# Side-chain preferences of a minibinder against methylglyoxal synthase

A methionine lay near the centre of the binding site on bacterial methylglyoxal synthase. It shared a helix with two threonines and a tyrosine, forming a largely nonpolar patch bordered by charged residues.

Target sequence: MSTSPAPRHIALVAHDSMKVDLLRWAEYNRGTLAEHVLYATGTTGTMLEYELGLPVHRFLSGPVGGDQQIGAKIAEGQISMLIFFWDPLEAQPHDPDVKALLRIGAVWNVPMACNVASADLMISSPLMSSGYEHQRPDLSPRTWDESSGSPTA

Starting sequence of the 77-residue minibinder: MTKEEFRRKFERFLERVKAMSFDEMKANRRANLPEFYNFLKEIKANRWDFKDFRKLAKSFERRWDEFLEEDERRASQ

The predicted pose of the binder on its target:
Amino acid sequence: MSTSPAPRHIALVAHDSMKVDLLRWAEYNRGTLAEHVLYATGTTGTMLEYELGLPVHRFLSGPVGGDQQIGAKIAEGQISMLIFFWDPLEAQPHDPDVKALLRIGAVWNVPMACNVASADLMISSPLMSSGYEHQRPDLSPRTWDESSGSPTA
Amino acid sequence: MTKEEFRRKFERFLERVKAMSFDEMKANRRANLPEFYNFLKEIKANRWDFKDFRKLAKSFERRWDEFLEEDERRASQ
């Protein structure tokens, strides 16, 4: 009996200096990535498509809102894993967009890797194939009609 | 290859891409993007500071995005 879990929706993002590292990582892990739905921005998405031979859903480029599209999809539950390679050693004026994306991923408890080592551990985890789903926090506002006398947490 | 020779090669590539019409970009898309990535690979392999080539890389990416937007627009007509 085959029990394949639903595919994950994985965003693959890299700043310029890390694009080669992301591509190399993705090529090495092509077999696992092929079982999932892939998202990326601009040239990264197209190059992943070319090198892996896998479909990649492309967001707008970063300058016109691609990072914001990824963040929205995280908040909506569409994206369930984020591989985001950025280079903190190069002085990037980039700034708030990196922090914003990482923050929204943390808010929604999305598995995230910001370097090759973390990405290697994540993609190799038995949890990738076991049907594991990260627990999304309940951030719904309370209403008057519910038992809002429960603990405020 | 020296950093200066590499920069000139990258600049010439970018000049060729920027001079392409839409039809030329579409006909060459499977050559242009891998060539761009080869430039990125060489920067990494030579351990050069990526910041020194950031403007060139961003210029290619803007041109590529313009091509993709136009290609999508024409496909929806």
């Amino acid at each position: 009996m085959s029990t394949s879990p639903a595919p994950r929706h994985i965003a693959l993002v890299a700043h310029d200096s890390m694009k080669v590292d992301l591509l190399r990582w993705a090529e090495y892990n092509r077999g696992t990535l092929a079982e999932h739905v892939l998202y990326a921005t601009g040239t990264t998405g197209t190059m992943l498509e070319y090198e892996l031979g896998l479909p990649v859903h492309r967001f707008l480029s970063g300058p016109v809102g691609g990072d914001q599209q990824i963040g929205a999809k995280i908040a909506e539950g569409q994206i369930s894993m984020l591989i985001f390679f950025w280079d903190p050693l190069e002085a990037q004026p980039h700034d708030p967009d990196v922090k914003a994306l990482l923050r929204i991923g943390a808010v929604w408890n999305v598995p995230m890797a910001c370097n090759v080592a973390s990405a290697d551990l994540m993609i190799s985890s038995p949890l990738m194939s076991s049907g594991y789903e990260h627990q999304r926090p309940d951030l719904s506002p309370r209403t008057w009609d519910e038992s809002s006398g429960s603990p405020t947490a | 290859m020296t950093k200066e020779e590499f920069r000139r090669k990258f600049e010439r590539f970018l000049e060729r891409v920027k001079a392409m019409s839409f039809d030329e970009m579409k006909a060459n898309r499977r050559a242009n993007l891998p060539e761009f990535y080869n430039f990125l690979k060489e920067i990494k392999a030579n351990r050069w500071d990526f910041k020194d080539f950031r403007k060139l890389a961003k210029s290619f990416e803007r041109r590529w995005d313009e091509f993709l937007e136009e290609d999508e627009r024409r496909a929806s007509q």

The binder's second helix lay across the patch around target M47 and extended to target V20 and D21, while its third helix met target T43, T46 and the neighbouring loops. Each round made one swap in the baseline, the best design up to that point, and ranked the variant against it. All structures and binding outcomes were computed predictions, and none was measured.

## The helical patch and the loop at its far edge

Round 1 introduced L33Y in the second helix, where the leucine had rested against target T43, T46, M47 and Y50. Carrying the tyrosine, the binder was predicted to bind about as well as the baseline, and leucine stayed. The ring touched only M47 and Y50. Elsewhere, binder Y37 reached target E51, and binder R54 left target P93 for a salt bridge with E90, so gains and losses may have balanced.

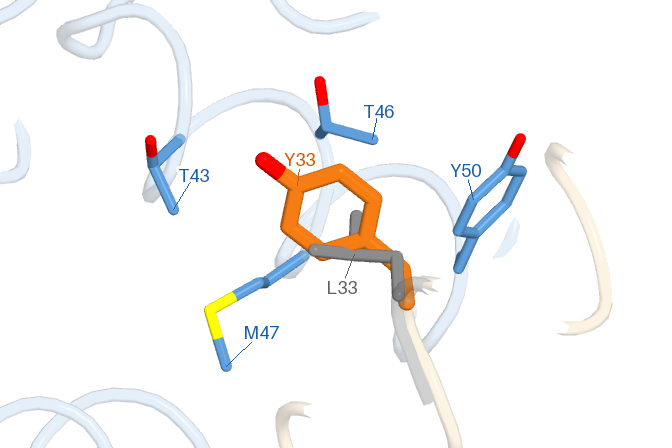
L33Y beside target T43, T46, M47 and Y50, with the old side chain gray, the new one orange and target residues blue. Only one of the repeated predictions is pictured each time, with dashes for its possible hydrogen bonds; the discussion ignores those that don't recur across predictions.

In round 2, R54I replaced a third-helix arginine that had leaned on target P93. What followed was an impairment of predicted binding. The variant could not be placed reliably on the target, but a short nonpolar residue plausibly suited this edge, near the acidic target D16 and E90, less well than arginine.

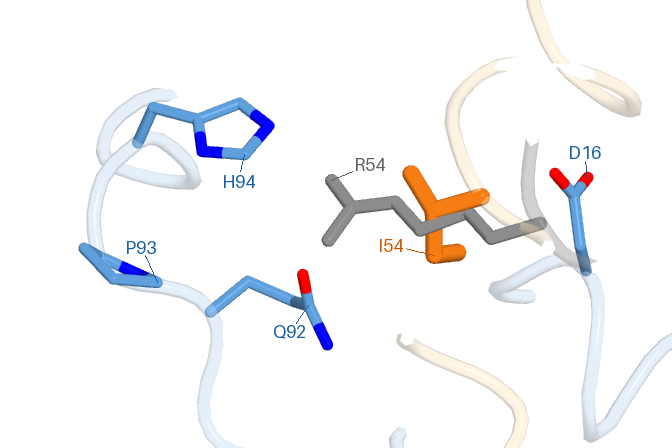
R54I with target D16, Q92, P93 and H94.

Round 3 made R30L in the second helix, where the arginine had lain against target Y50. With this swap, the complex was expected to form less readily. No dependable structure emerged to explain why, although the position may have been too exposed for a wholly nonpolar side chain.

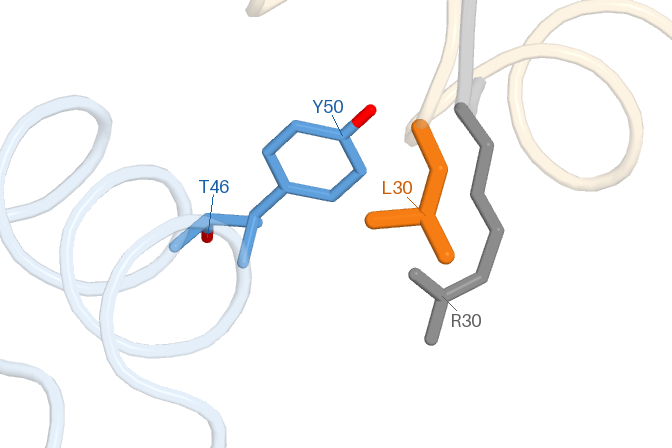
R30L near target T46 and Y50.

## The groove between the target helices

Binder Y37, in the second helix, had fitted among target K19, L23 and M47, and round 4 changed it by Y37D. The resulting design was predicted to be a far weaker binder than the baseline. Its placement was uncertain, but aspartate was probably too short to fill the groove and brought a charge close to nonpolar side chains.

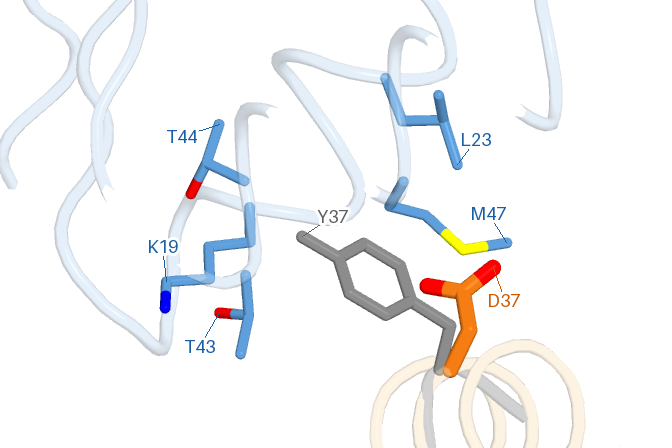
Y37D laid onto the earlier design's pose, with target K19, L23, T43, T44 and M47.

Round 5 applied Y37E to the same tyrosine and its contacts with target K19, L23 and M47. A severe loss of modelled binding followed, again without a trustworthy structure. Neither acid made up for the ring, despite the nearby lysine, which suggested that the groove depended on broad hydrophobic contact.

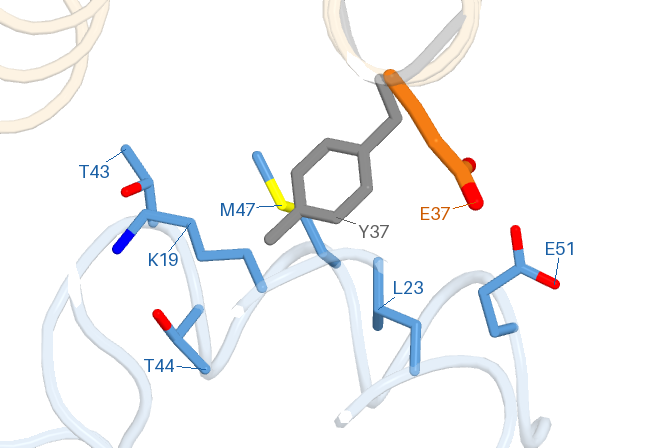
Y37E among target K19, L23, T43, T44, M47 and E51.

## The acidic loops and their border

In round 6, F50K replaced a third-helix phenylalanine whose ring had covered target D16 and S17 and whose backbone had hydrogen-bonded to target E90. The complex was predicted to form far less readily, and its geometry remained unresolved. Although lysine complemented the local charge, it presumably could not reproduce the flat surface that the ring laid over the loop.

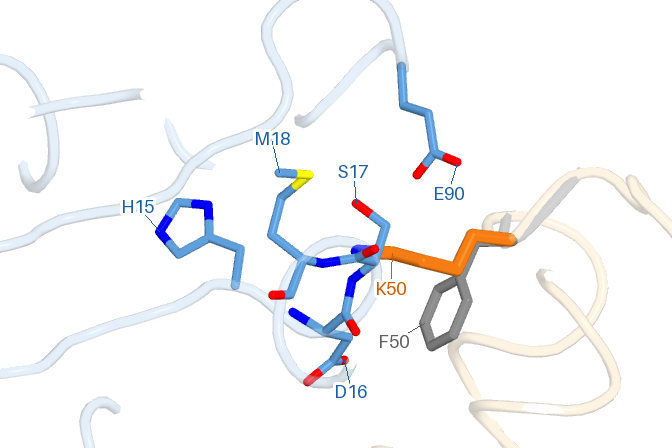
F50K laid onto the earlier design's pose, with target H15, D16, S17, M18 and E90.

Round 7 made K44R in the second helix, where the lysine had formed a hydrogen bond to the backbone of target S17 and a salt bridge with D21. With arginine there, the binder was computed to be weaker than the baseline. The new contacts could not be assigned. Because the charge was unchanged, lysine's compact ammonium group may simply have fitted between the two partners better.

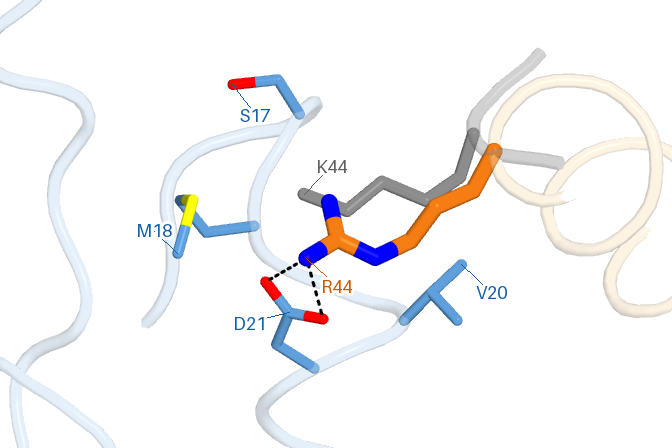
K44R beside target S17, M18, V20 and D21.

Round 8 returned, with R54L, to the arginine resting on target P93. The predicted consequence was a large impairment, and no reliable arrangement of the complex was found. Leucine and isoleucine had both fallen short, consistent with a preference for a long, positively charged side chain, though why leucine fared worse was unexplained.

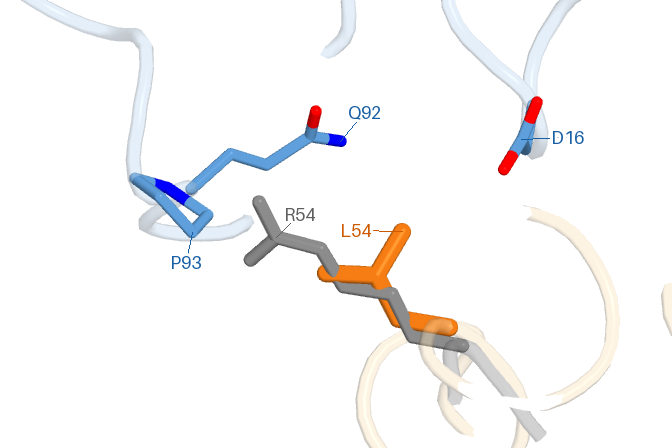
R54L with target D16, Q92 and P93.

## The helix bearing target M47 and Y50

The starting design was still the baseline when round 9 applied R30K to the arginine beside target Y50. The complex was expected to form about as readily as before, and the swap was not retained. Lysine only grazed Y50, while binder L33 lost Y50 and binder R54 lost target P93. New contacts from binder P34 to target Y50 and from binder Y37 to target E51 may have compensated.

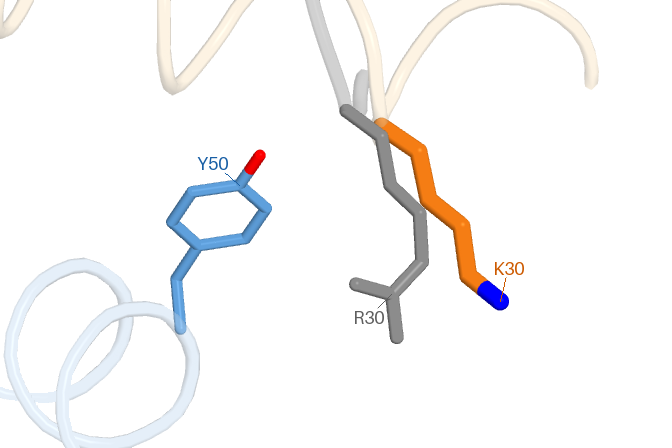
R30K next to target Y50.

Round 10 made L33I, exchanging the leucine on target T43, T46, M47 and Y50 for its isomer. Carrying isoleucine, the design was predicted to be a far stronger binder, and it became the baseline. I33 touched T46, M47 and Y50. Binder Y37 gained target E51, binder K44 gained target V20, and binder R54 traded target P93 for a salt bridge with E90.

The shifts at Y37 and R54 had also accompanied L33Y without benefit, so the contacts did not fully explain the gain. Isoleucine branches closer to the backbone than leucine and may have fitted the target helix more snugly.

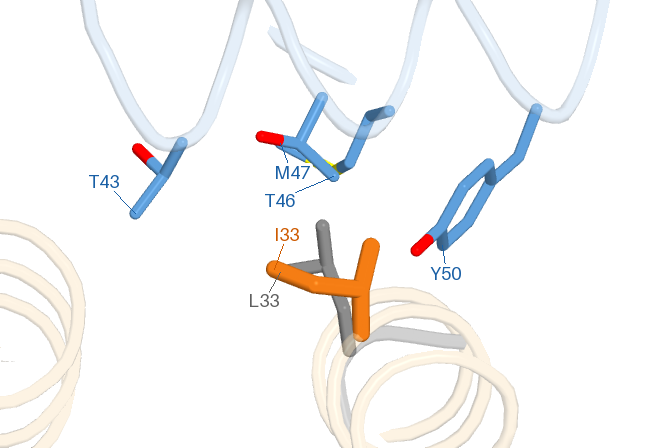
L33I against target T43, T46, M47 and Y50.

## The loop at target D16 and S17

In the I33 baseline, binder F50 still covered target D16 and S17, and round 11 changed it by F50R. What followed was a steep fall in predicted binding. No credible structure was obtained, but the parallel with lysine implied that positive charge was a poor substitute for the ring.

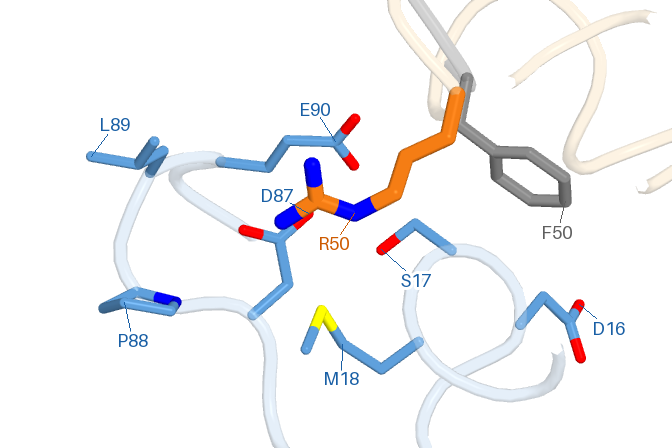
F50R laid onto the earlier design's pose, with target residues including D16, S17 and E90.

Round 12 made F50Y, adding a hydroxyl to the ring over target D16 and S17. The modelled complex formed about as readily as that of the baseline, so phenylalanine stayed. The tyrosine kept both contacts, supporting the inference that an aromatic ring was what mattered. Binder R54 gained a salt bridge with target D16, and binder E61 moved away from that like charge. Against this, E61 lost a hydrogen bond to target T43, and binder R30 no longer rested on target Y50.

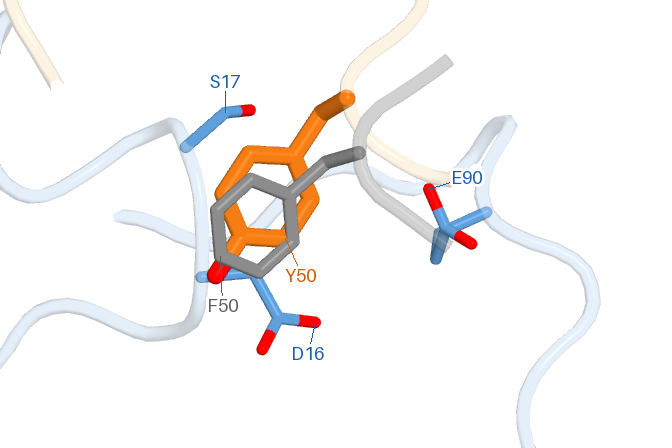
F50Y with target D16, S17 and E90.

## The rim at target Y50 and E51

In round 13, R30E reversed the charge of the residue lying against target Y50. So changed, the binder was predicted to be much like the baseline, which kept its arginine. The glutamate scarcely reached Y50, binder I33 lost contact with that ring, and binder D65 settled against target S61. Since either charge was tolerated and leucine was not, polarity seemed to count for more here than the sign of the charge.

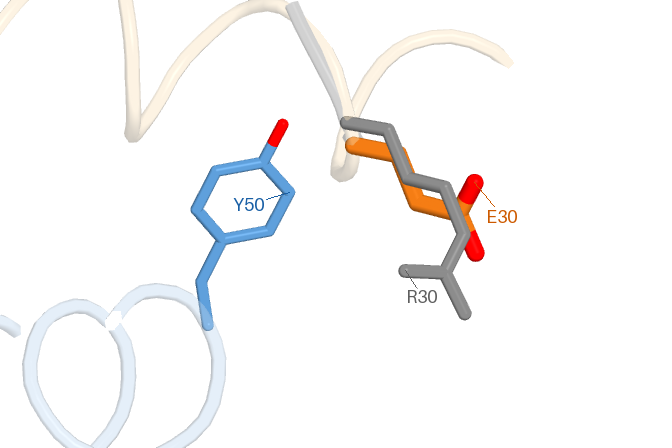
R30E next to target Y50.

Round 14 applied P34K to a second-helix proline, which in this baseline touched target Y50. An enhancement of predicted binding followed, and K34 joined I33 in the baseline. The lysine lay along target E51 and formed a salt bridge with it. Binder R29 also gained contact with target Y50, as did binder I33 and F36 with target T43. Both the charge pair and the removal of a proline, which tends to distort a helix, could have contributed, and this swap did not separate them.

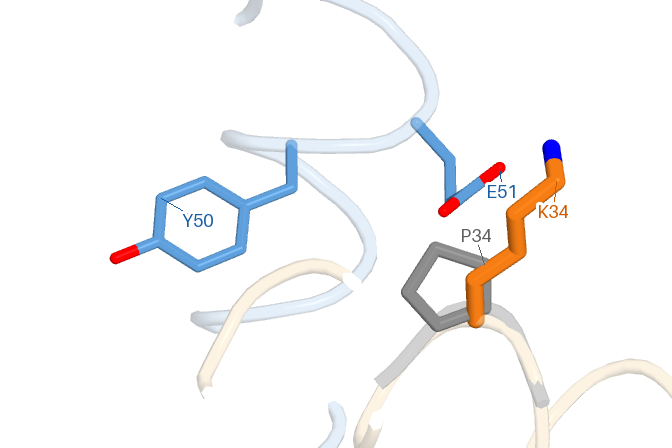
P34K beside target Y50 and E51.

## From the target's L60 loop to T43 and D16

Round 15 made E69T in the third helix, where the glutamate had hydrogen-bonded to the backbone of target G62. The complex was expected to form about as easily, and the baseline was unchanged. Threonine merely brushed target L60, and binder E72 lost its own contact with that leucine. These peripheral interactions probably contributed little, as is common where water competes for them.

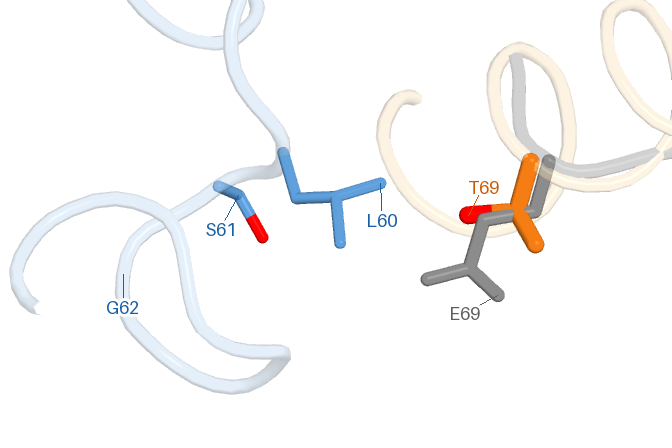
E69T near target L60, S61 and G62.

In round 16, W64T removed a third-helix tryptophan that had covered target T43 and T46 and hydrogen-bonded to the latter. Bearing threonine, the design was predicted to bind more weakly than the baseline. T64 made only glancing contact with T43. Binder I33 and F60 also lost T43, and binder K34 lay less closely against target E51. The large ring therefore appeared to support its neighbours as well as covering the threonines.

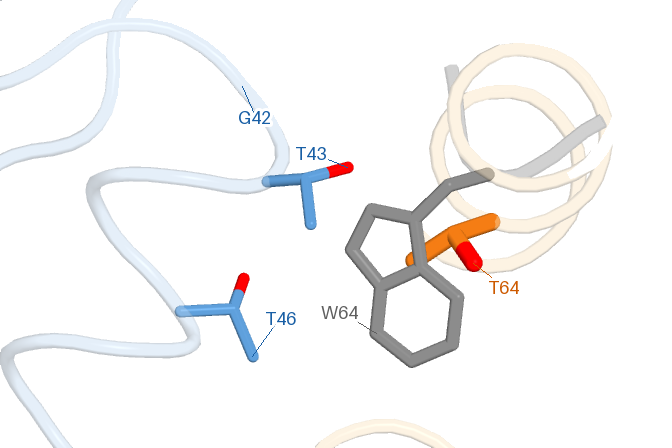
W64T with target G42, T43 and T46.

Round 17 introduced F36K in the second helix, whose phenylalanine had contacted target T43 and M47. Computed binding was greatly impaired. The lysine formed a salt bridge with target D16 but approached the like charge of target K19. Binder R29 lost its hold on target Y50, and binder K34 its close packing with target E51. Repulsion and the loss of nonpolar contact probably outweighed the new charge pair.

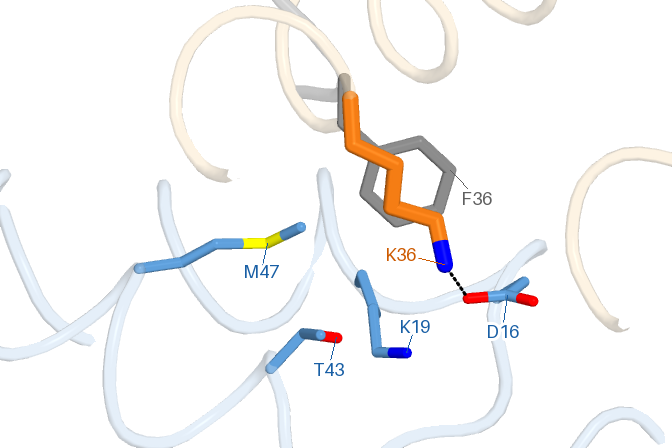
F36K among target D16, K19, T43 and M47.

Round 18 made A57K at a third-helix alanine tucked against target D16. With this swap, the complex was predicted to form much less readily. The lysine kept that contact and added a salt bridge, but the second helix's contacts shifted. Binder K34 packed against target M47 instead of E51, binder F36 lost M47, and binder Y37 exchanged target V20 for K19. A long side chain in a tight space may have displaced the binder.

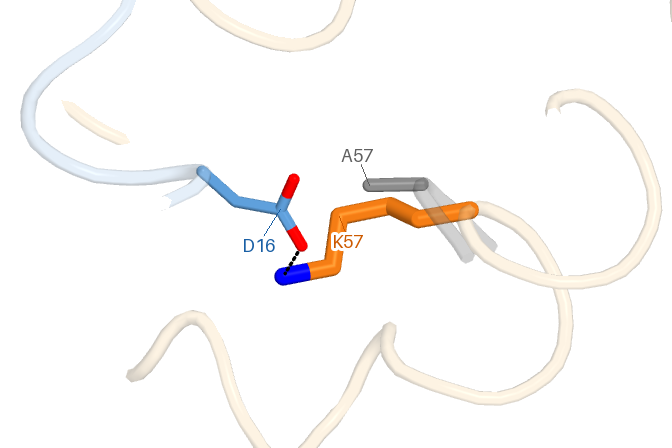
A57K against target D16.

## The interface as a whole

The best design overall carried L33I/P34K and was predicted to bind far better than the starting design, with a confidently modelled interface.

Its sequence was: MTKEEFRRKFERFLERVKAMSFDEMKANRRANIKEFYNFLKEIKANRWDFKDFRKLAKSFERRWDEFLEEDERRASQ

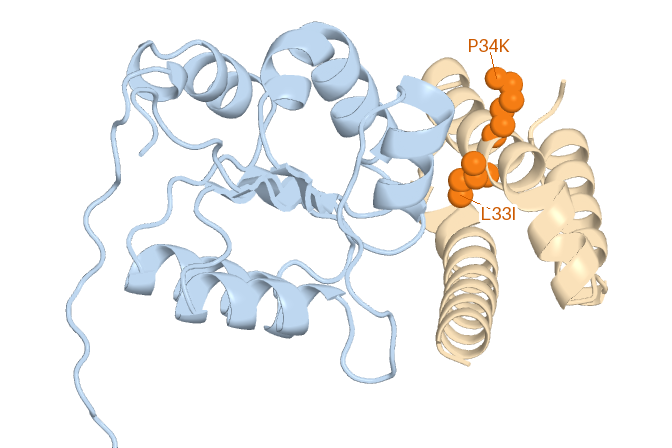
The final complex, with the target pale blue, the binder pale orange and the side chains changed by L33I/P34K as orange spheres.

The predictions favored a hydrophobic and aromatic core over target T43, T46, M47 and L23. On the binder, this meant isoleucine at 33 in preference to leucine or tyrosine, together with the rings of F36, Y37 and W64. The target's D16 and S17 loop was best met by phenylalanine or tyrosine at binder position 50 and a small residue, alanine, at 57.

Around that core, the predictions favored positive side chains facing the target's acids: binder K34 at E51, K44 at D21 and R54 at E90. Binder position 30 accepted either charge, and position 69 tolerated the shorter threonine.

The changes to avoid were acids at binder position 37, aliphatic residues at 30 or 54, arginine at 44 and a small residue at 64, while proline was the poorer option at 34. Positive charge was also disfavored where it replaced a ring, at 36 or 50, or the close-fitting alanine at 57. At 36 and 57, even a new salt bridge did not make up for the disturbed packing in predicted binding.